Edits to a minibinder against an Acinetobacter heme-binding protein

The starting design was a 64-residue minibinder that lay across a helix and a strand of its target, a heme-binding protein from Acinetobacter. All structures were computer models of the two proteins together, and every binding outcome was a prediction drawn from them, not a measurement.

Target: MKNIKDFIEKIEEIAVIQDVGLCVSLLDDKGEQIFFIKIGPAIPLSTEFSQLKAKTSYLFQADNHEVYASIKGLGQVALFDQNYCFIDGGKVVANPSGKKQYLGVSSTAPLKDKEIAEQLGQLLVRKV

Starting design: MELGPLESIEELLEVIPTLKYPAEIDVTFTNGMRLSVRNESPIKLDPVVRQQLEDAIEEAKALQ

Predicted complex (target, then binder):
């Protein structure tokens, strides 16, 4: 069933272990935000980027690093603007019911965002 | 796990007092309502406001 408590507890665990401030955004299959958390010493930029990363993953139907490679490979660099965030940490997730969701992770240590998104995404795809 | 819009605030109210870090949490309910809460001040929903929120969520379920 819905298990928002376990998800929040995992997010705090990660923030503590990684010693970061952390923002996590989750969108439903229509691209509408259903969950957001800002925890620890997060900064305002991480709020914005977690949401933009999730939205970018939704709009392009792919993980953000794949979106970045696709845009660059097609020479469509005009799409690199402030309306999107192609920094790693945005992820497409198929939940246990088979619907897609879109996760955006931004922390005070951006190089960790991809791994954090992978960890949280794995929880979202697991059957309970 | 499967996360979606909440049918109740109960799990949220259970977890927030246990968090060690300051947090701001935004959730969406099945009727489309949104709630933002912070753990630096324990959630102290006025009992009337809490009941109104729960009634609105249940009313939306009844219309599905």
């Amino acid at each position: 069933m819905k298990n928002i408590k376990d998800f929040i507890e995992k997010i705090e665990e990660i923030a503590v272990i990684q010693d970061v401030g952390l923002c996590v955004s989750l969108l439903d299959d229509k691209g509408e935000q259903i969950f957001f958390i800002k925890i620890g010493p997060a900064i305002p930029l991480s709020t914005e980027f977690s949401q933009l990363k999730a939205k970018t993953s939704y709009l392009f139907q792919a993980d953000n690093h794949e979106v970045y490679a696709s845009i660059k490979g097609l020479g469509q660099v005009a799409l690199f603007d402030q309306n999107y965030c192609f920094i790693d940490g945005g992820k497409v997730v198929a939940n246990p019911s088979g619907k897609k969701q879109y996760l955006g992770v931004s922390s005070t240590a951006p190089l960790k965002d991809k791994e954090i998104a992978e960890q949280l995404g794995q929880l979202l795809v697991r059957k309970v | 796990m499967e996360l979606g819009p909440l049918e109740s605030i109960e799990e949220l109210l259970e977890v927030i007092p246990t968090l060690k870090y300051p947090a701001e949490i935004d959730v969406t309910f099945t009727n489309g309502m949104r709630l933002s809460v912070r753990n630096e001040s324990p959630i102290k929903l006025d009992p009337v406001v809490r009941q109104q929120l729960e009634d609105a969520i249940e009313e939306a379920k009844a219309l599905q």

The binder's first strand paired with the target backbone at Ile34, Phe36 and Lys38. Its first helix and the following loop covered the target helix from Lys5 to Val16, while its N-terminal tail reached target Phe7, Leu26 and Leu124. Each design was made from, and compared with, the best one so far, called the template. All edits were to the binder.

The first design, p.Pro22Leu, ranked worse. Proline in this loop had made a backbone hydrogen bond to target Gly40. Leucine packed on target Ile37 and Ile39 instead, while binder Tyr21 took over the Gly40 bond and lost target Ala15 and Ile39. The loop's original shape may have mattered more than added hydrophobic contact.

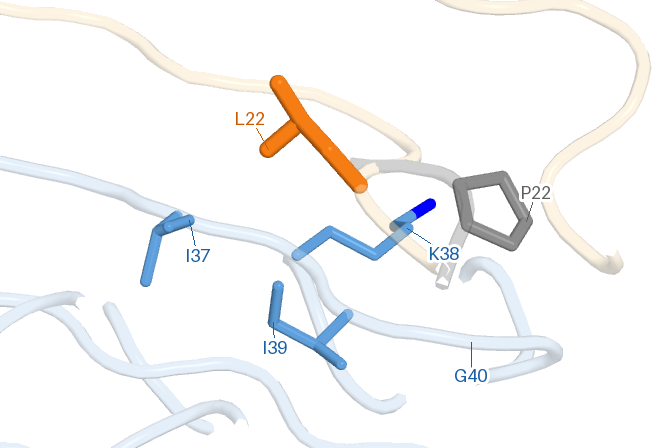
The p.Pro22Leu edit beside target Ile37 to Gly40, with the old side chain gray, the new one orange and target residues blue. Each close-up shows one of several predicted models, with close polar atoms joined by dashes; the text counts only contacts that most of the models share.

With p.Glu2Val, predicted affinity was about the same. Valine kept the tail's contact with target Pro96 but could not reproduce glutamate's hydrogen bond to Ser97, which apparently contributed little.

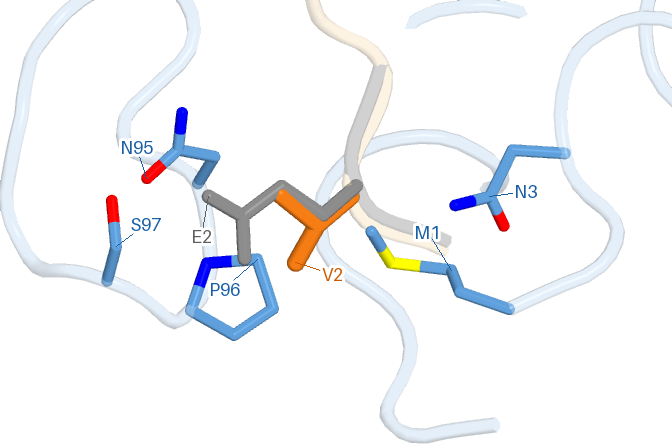
The p.Glu2Val edit near target Asn95, Pro96 and Ser97.

The p.Arg34Lys design ranked level with the template. On the binder's second strand, arginine had only grazed target Glu32 and Gln33, and lysine, also positively charged, grazed Gln33.

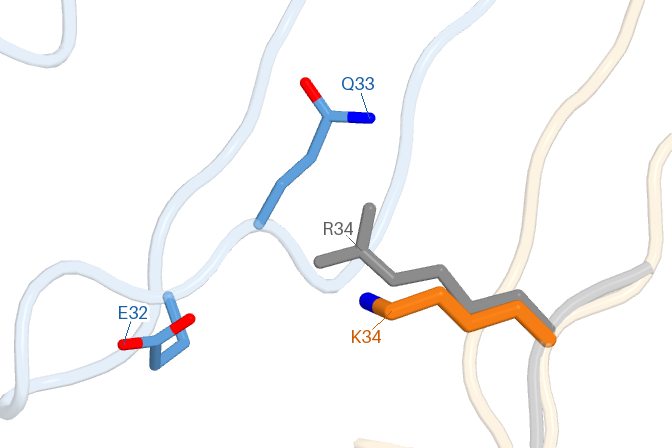
The p.Arg34Lys edit near target Glu32 and Gln33.

After p.Asp26Gly, computed binding held steady. This first-strand position lost its packing on target Phe36 but kept the backbone hydrogen bond. A charged aspartate is a poor partner for an aromatic face, so its removal probably cost little.

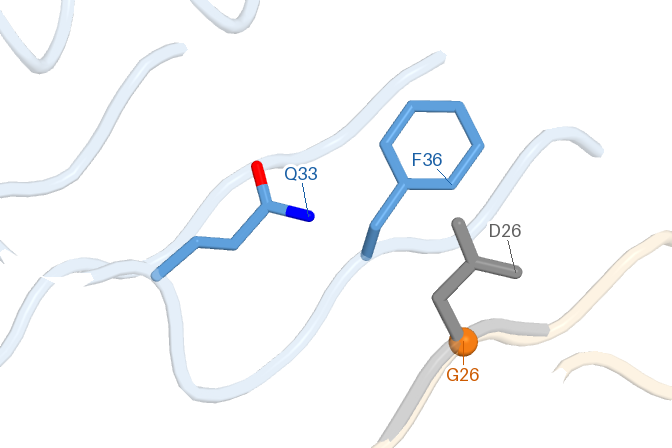
The p.Asp26Gly edit with target Gln33 and Phe36.

Combining p.Val15Leu and p.Thr28Ser decreased predicted affinity. In the first helix, leucine kept valine's contacts with target Lys5 and Ile8 but not Glu9, and binder Glu11 lost its hold on target Ile4. On the strand, serine still hydrogen-bonded to target Ile34, but lost threonine's packing there and its bond to the Gln33 backbone. Either edit could have been responsible.

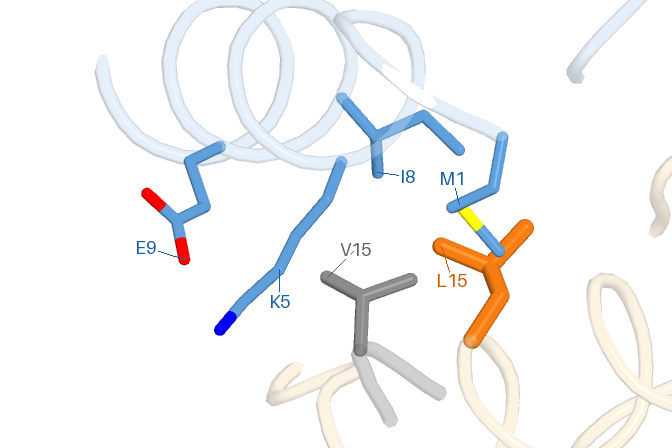
The p.Val15Leu edit with target Lys5, Ile8 and Glu9.

For p.Lys20Arg, the ranking was essentially unchanged. Both loop residues bonded to target Glu12 through their backbone, which does not require a particular side chain.

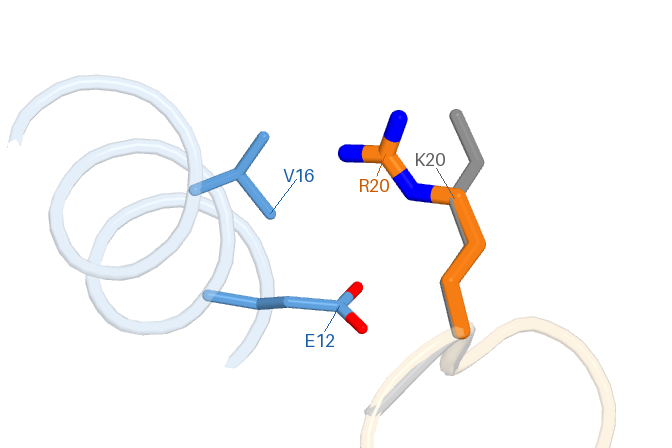
The p.Lys20Arg edit near target Glu12 and Val16.

The design pairing p.Glu7Ser with p.Ala23Gly ranked worse. Helix position 7 had no lasting target contact in either form. On the first strand, alanine had packed on target Ile39, whereas glycine only brushed Lys38 and Ile39. Losing that methyl group and loosening the backbone was a plausible cause, although the edits were not tested separately.

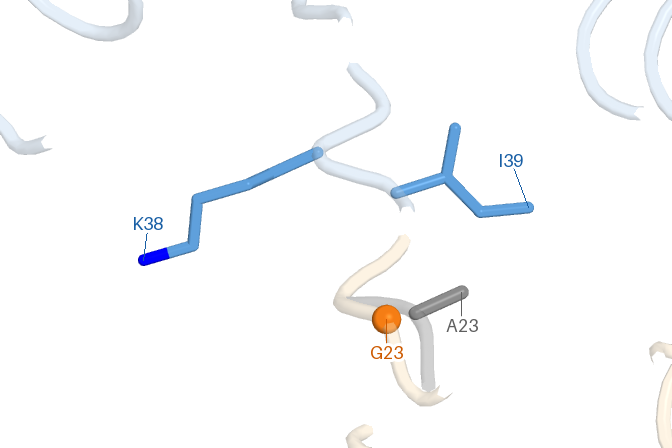
The p.Ala23Gly edit beside target Lys38 and Ile39.

With p.Leu3Ile and p.Asp26Ile together, predicted affinity increased, and this design became the template. Ile3 kept leucine's contacts, including target Ile4, Phe7, Leu26 and Leu124, though binder Met1 lost Leu124. Ile26 bonded to and packed on target Phe36 as aspartate had. The contacts alone did not explain the gain, but isoleucine favors strands and offers an aromatic ring a nonpolar surface.

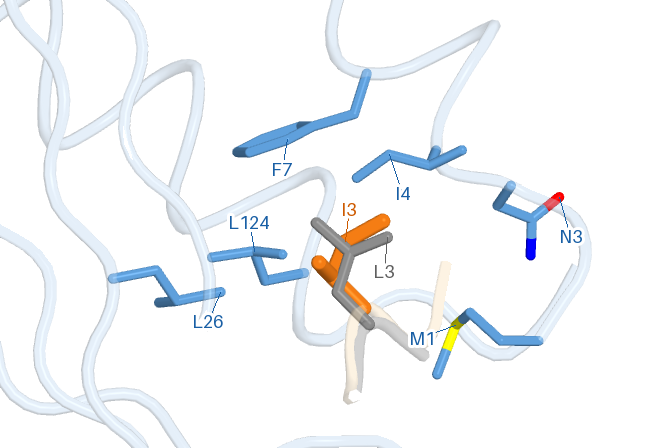
The p.Leu3Ile edit among target Ile4, Phe7, Leu26 and Leu124.

The reversion p.Ile3Leu left computed binding about the same. Leucine occupied the same hydrophobic patch, and binder Met1 regained target Leu124. Because this design kept Ile26, it pointed to that residue as the main source of the preceding gain. The template retained Ile3.

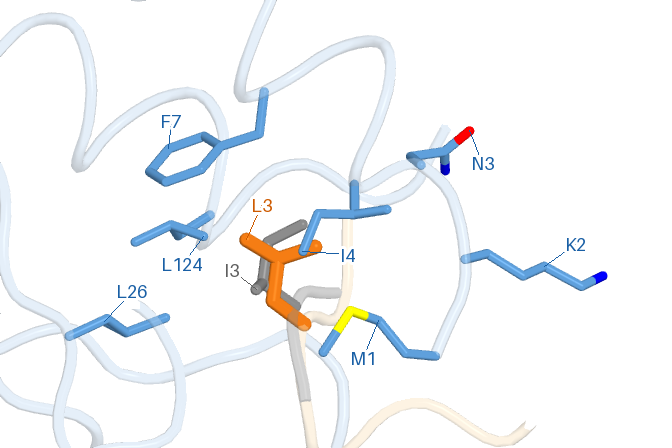
The p.Ile3Leu edit among target Ile4, Phe7, Leu26 and Leu124.

With p.Met1Arg, computed binding went down. Methionine had packed on target Asn3, Asp6, Phe7 and Leu123, with backbone bonds to Leu123 and Arg126. Arginine kept only Asn3. A charged group probably suited the surface around Phe7 and Leu123 poorly, and a new bond from binder Glu2 to target Asn95 did not compensate.

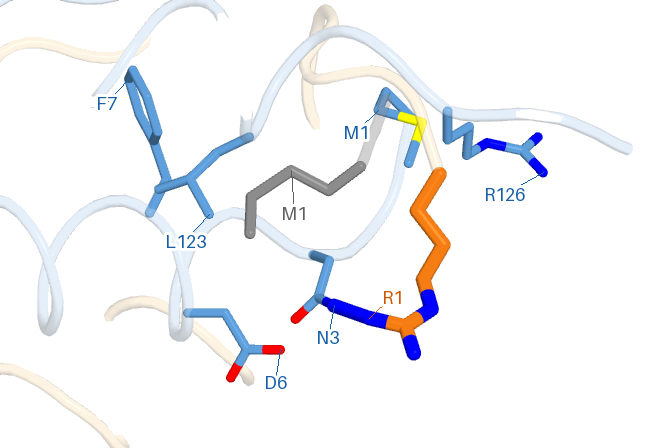
The p.Met1Arg edit near target Asn3, Asp6, Phe7, Leu123 and Arg126.

The p.Pro22Met edit decreased predicted affinity. Like leucine, methionine exchanged the backbone bond to target Gly40 for packing on Ile37 and Ile39, and binder Tyr21 again lost Ala15 and Ile39. The repeated pattern suggested that proline's rigid ring helped position the tyrosine.

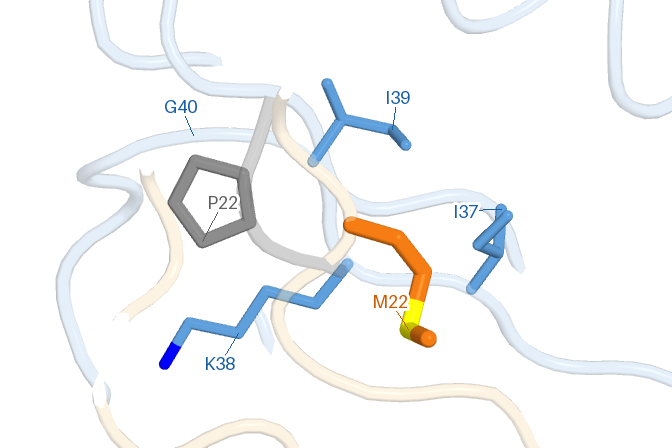
The p.Pro22Met edit beside target Ile37 to Gly40.

A design carrying p.Ile25Val and p.Ile26Met ranked about equally with the template. Val25 kept target Ile8 and Ile37 and added Phe35, while Met26 preserved both the packing and the backbone bond at Phe36. These strand positions seemed to tolerate an exchange of hydrophobic side chains.

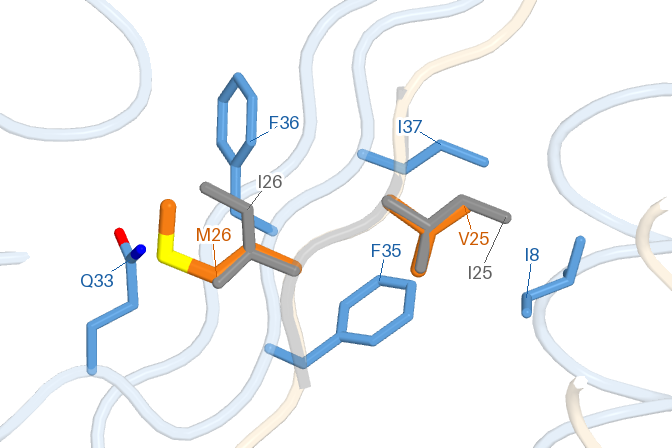
The p.Ile25Val and p.Ile26Met edits with target Ile8, Phe35, Phe36 and Ile37.

After p.Ala23Gln, the design ranked worse. Glutamine gave up alanine's packing on target Ile39, packed on Lys38, and bonded to the backbone of Lys38, Gly40 and Ala42. Meanwhile, binder Tyr21 lost target Ala15 and its bond to Glu12. The longer polar side chain may have disturbed the loop, and, as with glycine, the close fit against Ile39 was gone.

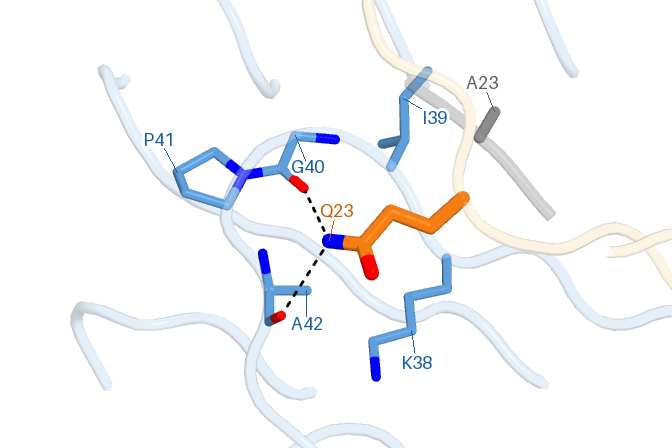
The p.Ala23Gln edit along target Lys38 to Ala42.

With p.Ile57Tyr, predicted affinity increased greatly, and the design became the template. Neither residue at this second-helix position held a contact with the target. Elsewhere, binder Leu19 gained target Ile39 and Tyr21 gained Pro41, while Pro5 and Thr28 lost packing on target Ile34 and Ile25 lost Ile8. Tyrosine may have altered the binder's own packing and thus its pose, but the contacts did not account for so large a gain.

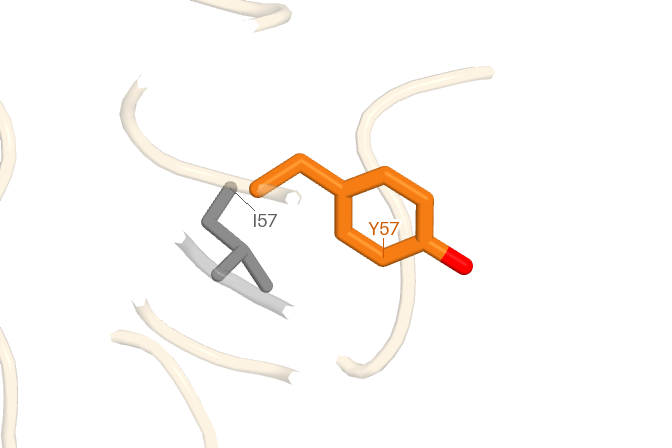
The p.Ile57Tyr edit, with the old binder laid onto the new pose and no target residue close enough to draw.

The p.Glu10Leu design ranked better and was carried forward. This first-helix position also lacked a persistent target contact before and after, but the tail rearranged. Binder Met1 lost target Asn3, Asp6 and its bond to Leu123, gaining packing on Leu26 and a backbone bond to Gln101, while Ile3 reached target Ile34. Replacing a charge with leucine may have helped the tail settle against these hydrophobic residues.

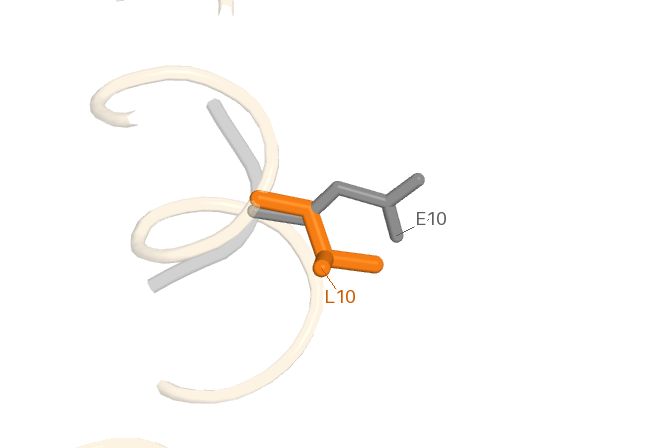
The p.Glu10Leu edit, with no target residue close enough to draw.

For p.Lys20His, computed binding stayed about level. Histidine kept the backbone bond to target Glu12 and added packing and a side-chain hydrogen bond there. As with arginine, the side chain seemed to matter little.

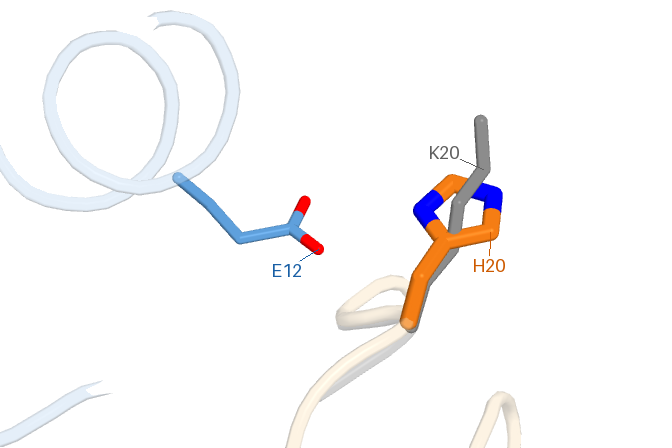
The p.Lys20His edit beside target Glu12.

With p.Leu19Lys, computed binding went down. Leucine in this loop had packed on target Ile8 and Glu12. Lysine lost that packing and bonded to Glu12 through its backbone, while binder Tyr21 lost its own bond to Glu12. Despite the acidic neighbor, the position appeared to need nonpolar cover for Ile8 more than a positive charge.

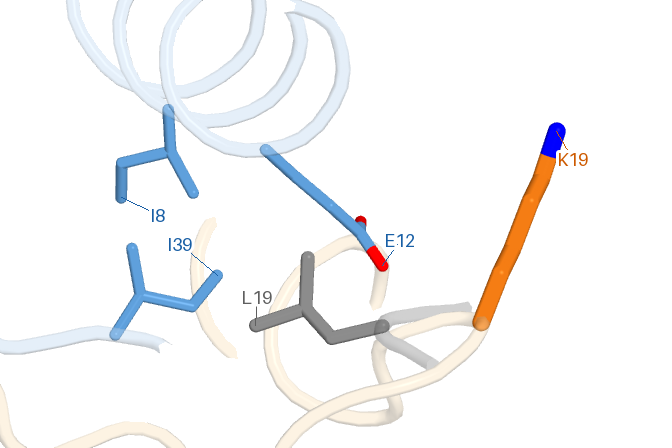
The p.Leu19Lys edit with target Ile8, Glu12 and Ile39.

The best design overall carried p.Leu3Ile, p.Glu10Leu, p.Asp26Ile and p.Ile57Tyr. It ranked far better than the starting design, and its interface was predicted with confidence.

Final design: MEIGPLESILELLEVIPTLKYPAEIIVTFTNGMRLSVRNESPIKLDPVVRQQLEDAYEEAKALQ

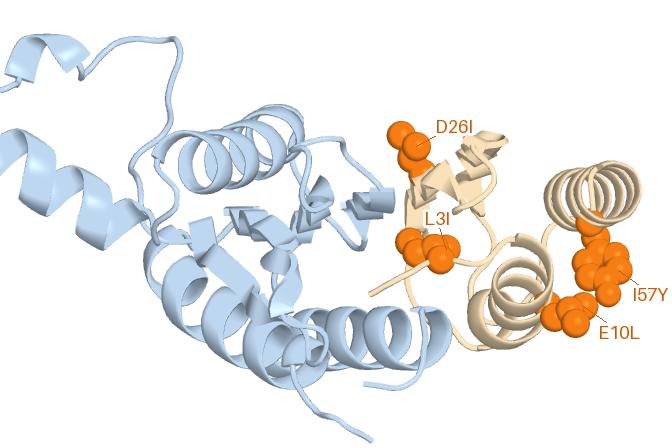
The final complex, with the target pale blue, the binder pale orange and side chains that differ from the start as orange spheres.

Against this target, the predictions favored a binder strand paired with target Ile34, Phe36 and Lys38, with a hydrophobic side chain at binder position 26 facing Phe36 and another at 25 facing Ile37. In and just after the preceding loop, they favored Leu19 over target Ile8, Pro22 at Gly40 and a small Ala23 against Ile39, with Tyr21 lying across target Ala15, Val16 and Ile39 to Pro41. They also favored a hydrophobic tail, with Met1 against target Phe7, Leu26 and Leu124 and isoleucine or leucine at position 3. Binder Tyr57 and Leu10 raised predicted affinity without steady target contact, presumably by shaping the binder itself.

Binder positions 2, 20 and 34 tolerated the substitutions tried. The predictions disfavored a positive charge at binder positions 1 and 19, leucine or methionine in place of Pro22, and glutamine at 23. Glycine at 23, leucine at 15 and serine at 28 remained suspect, having appeared only in paired edits. New hydrogen bonds or packing did not improve the ranking when they came at the expense of the loop's existing fit.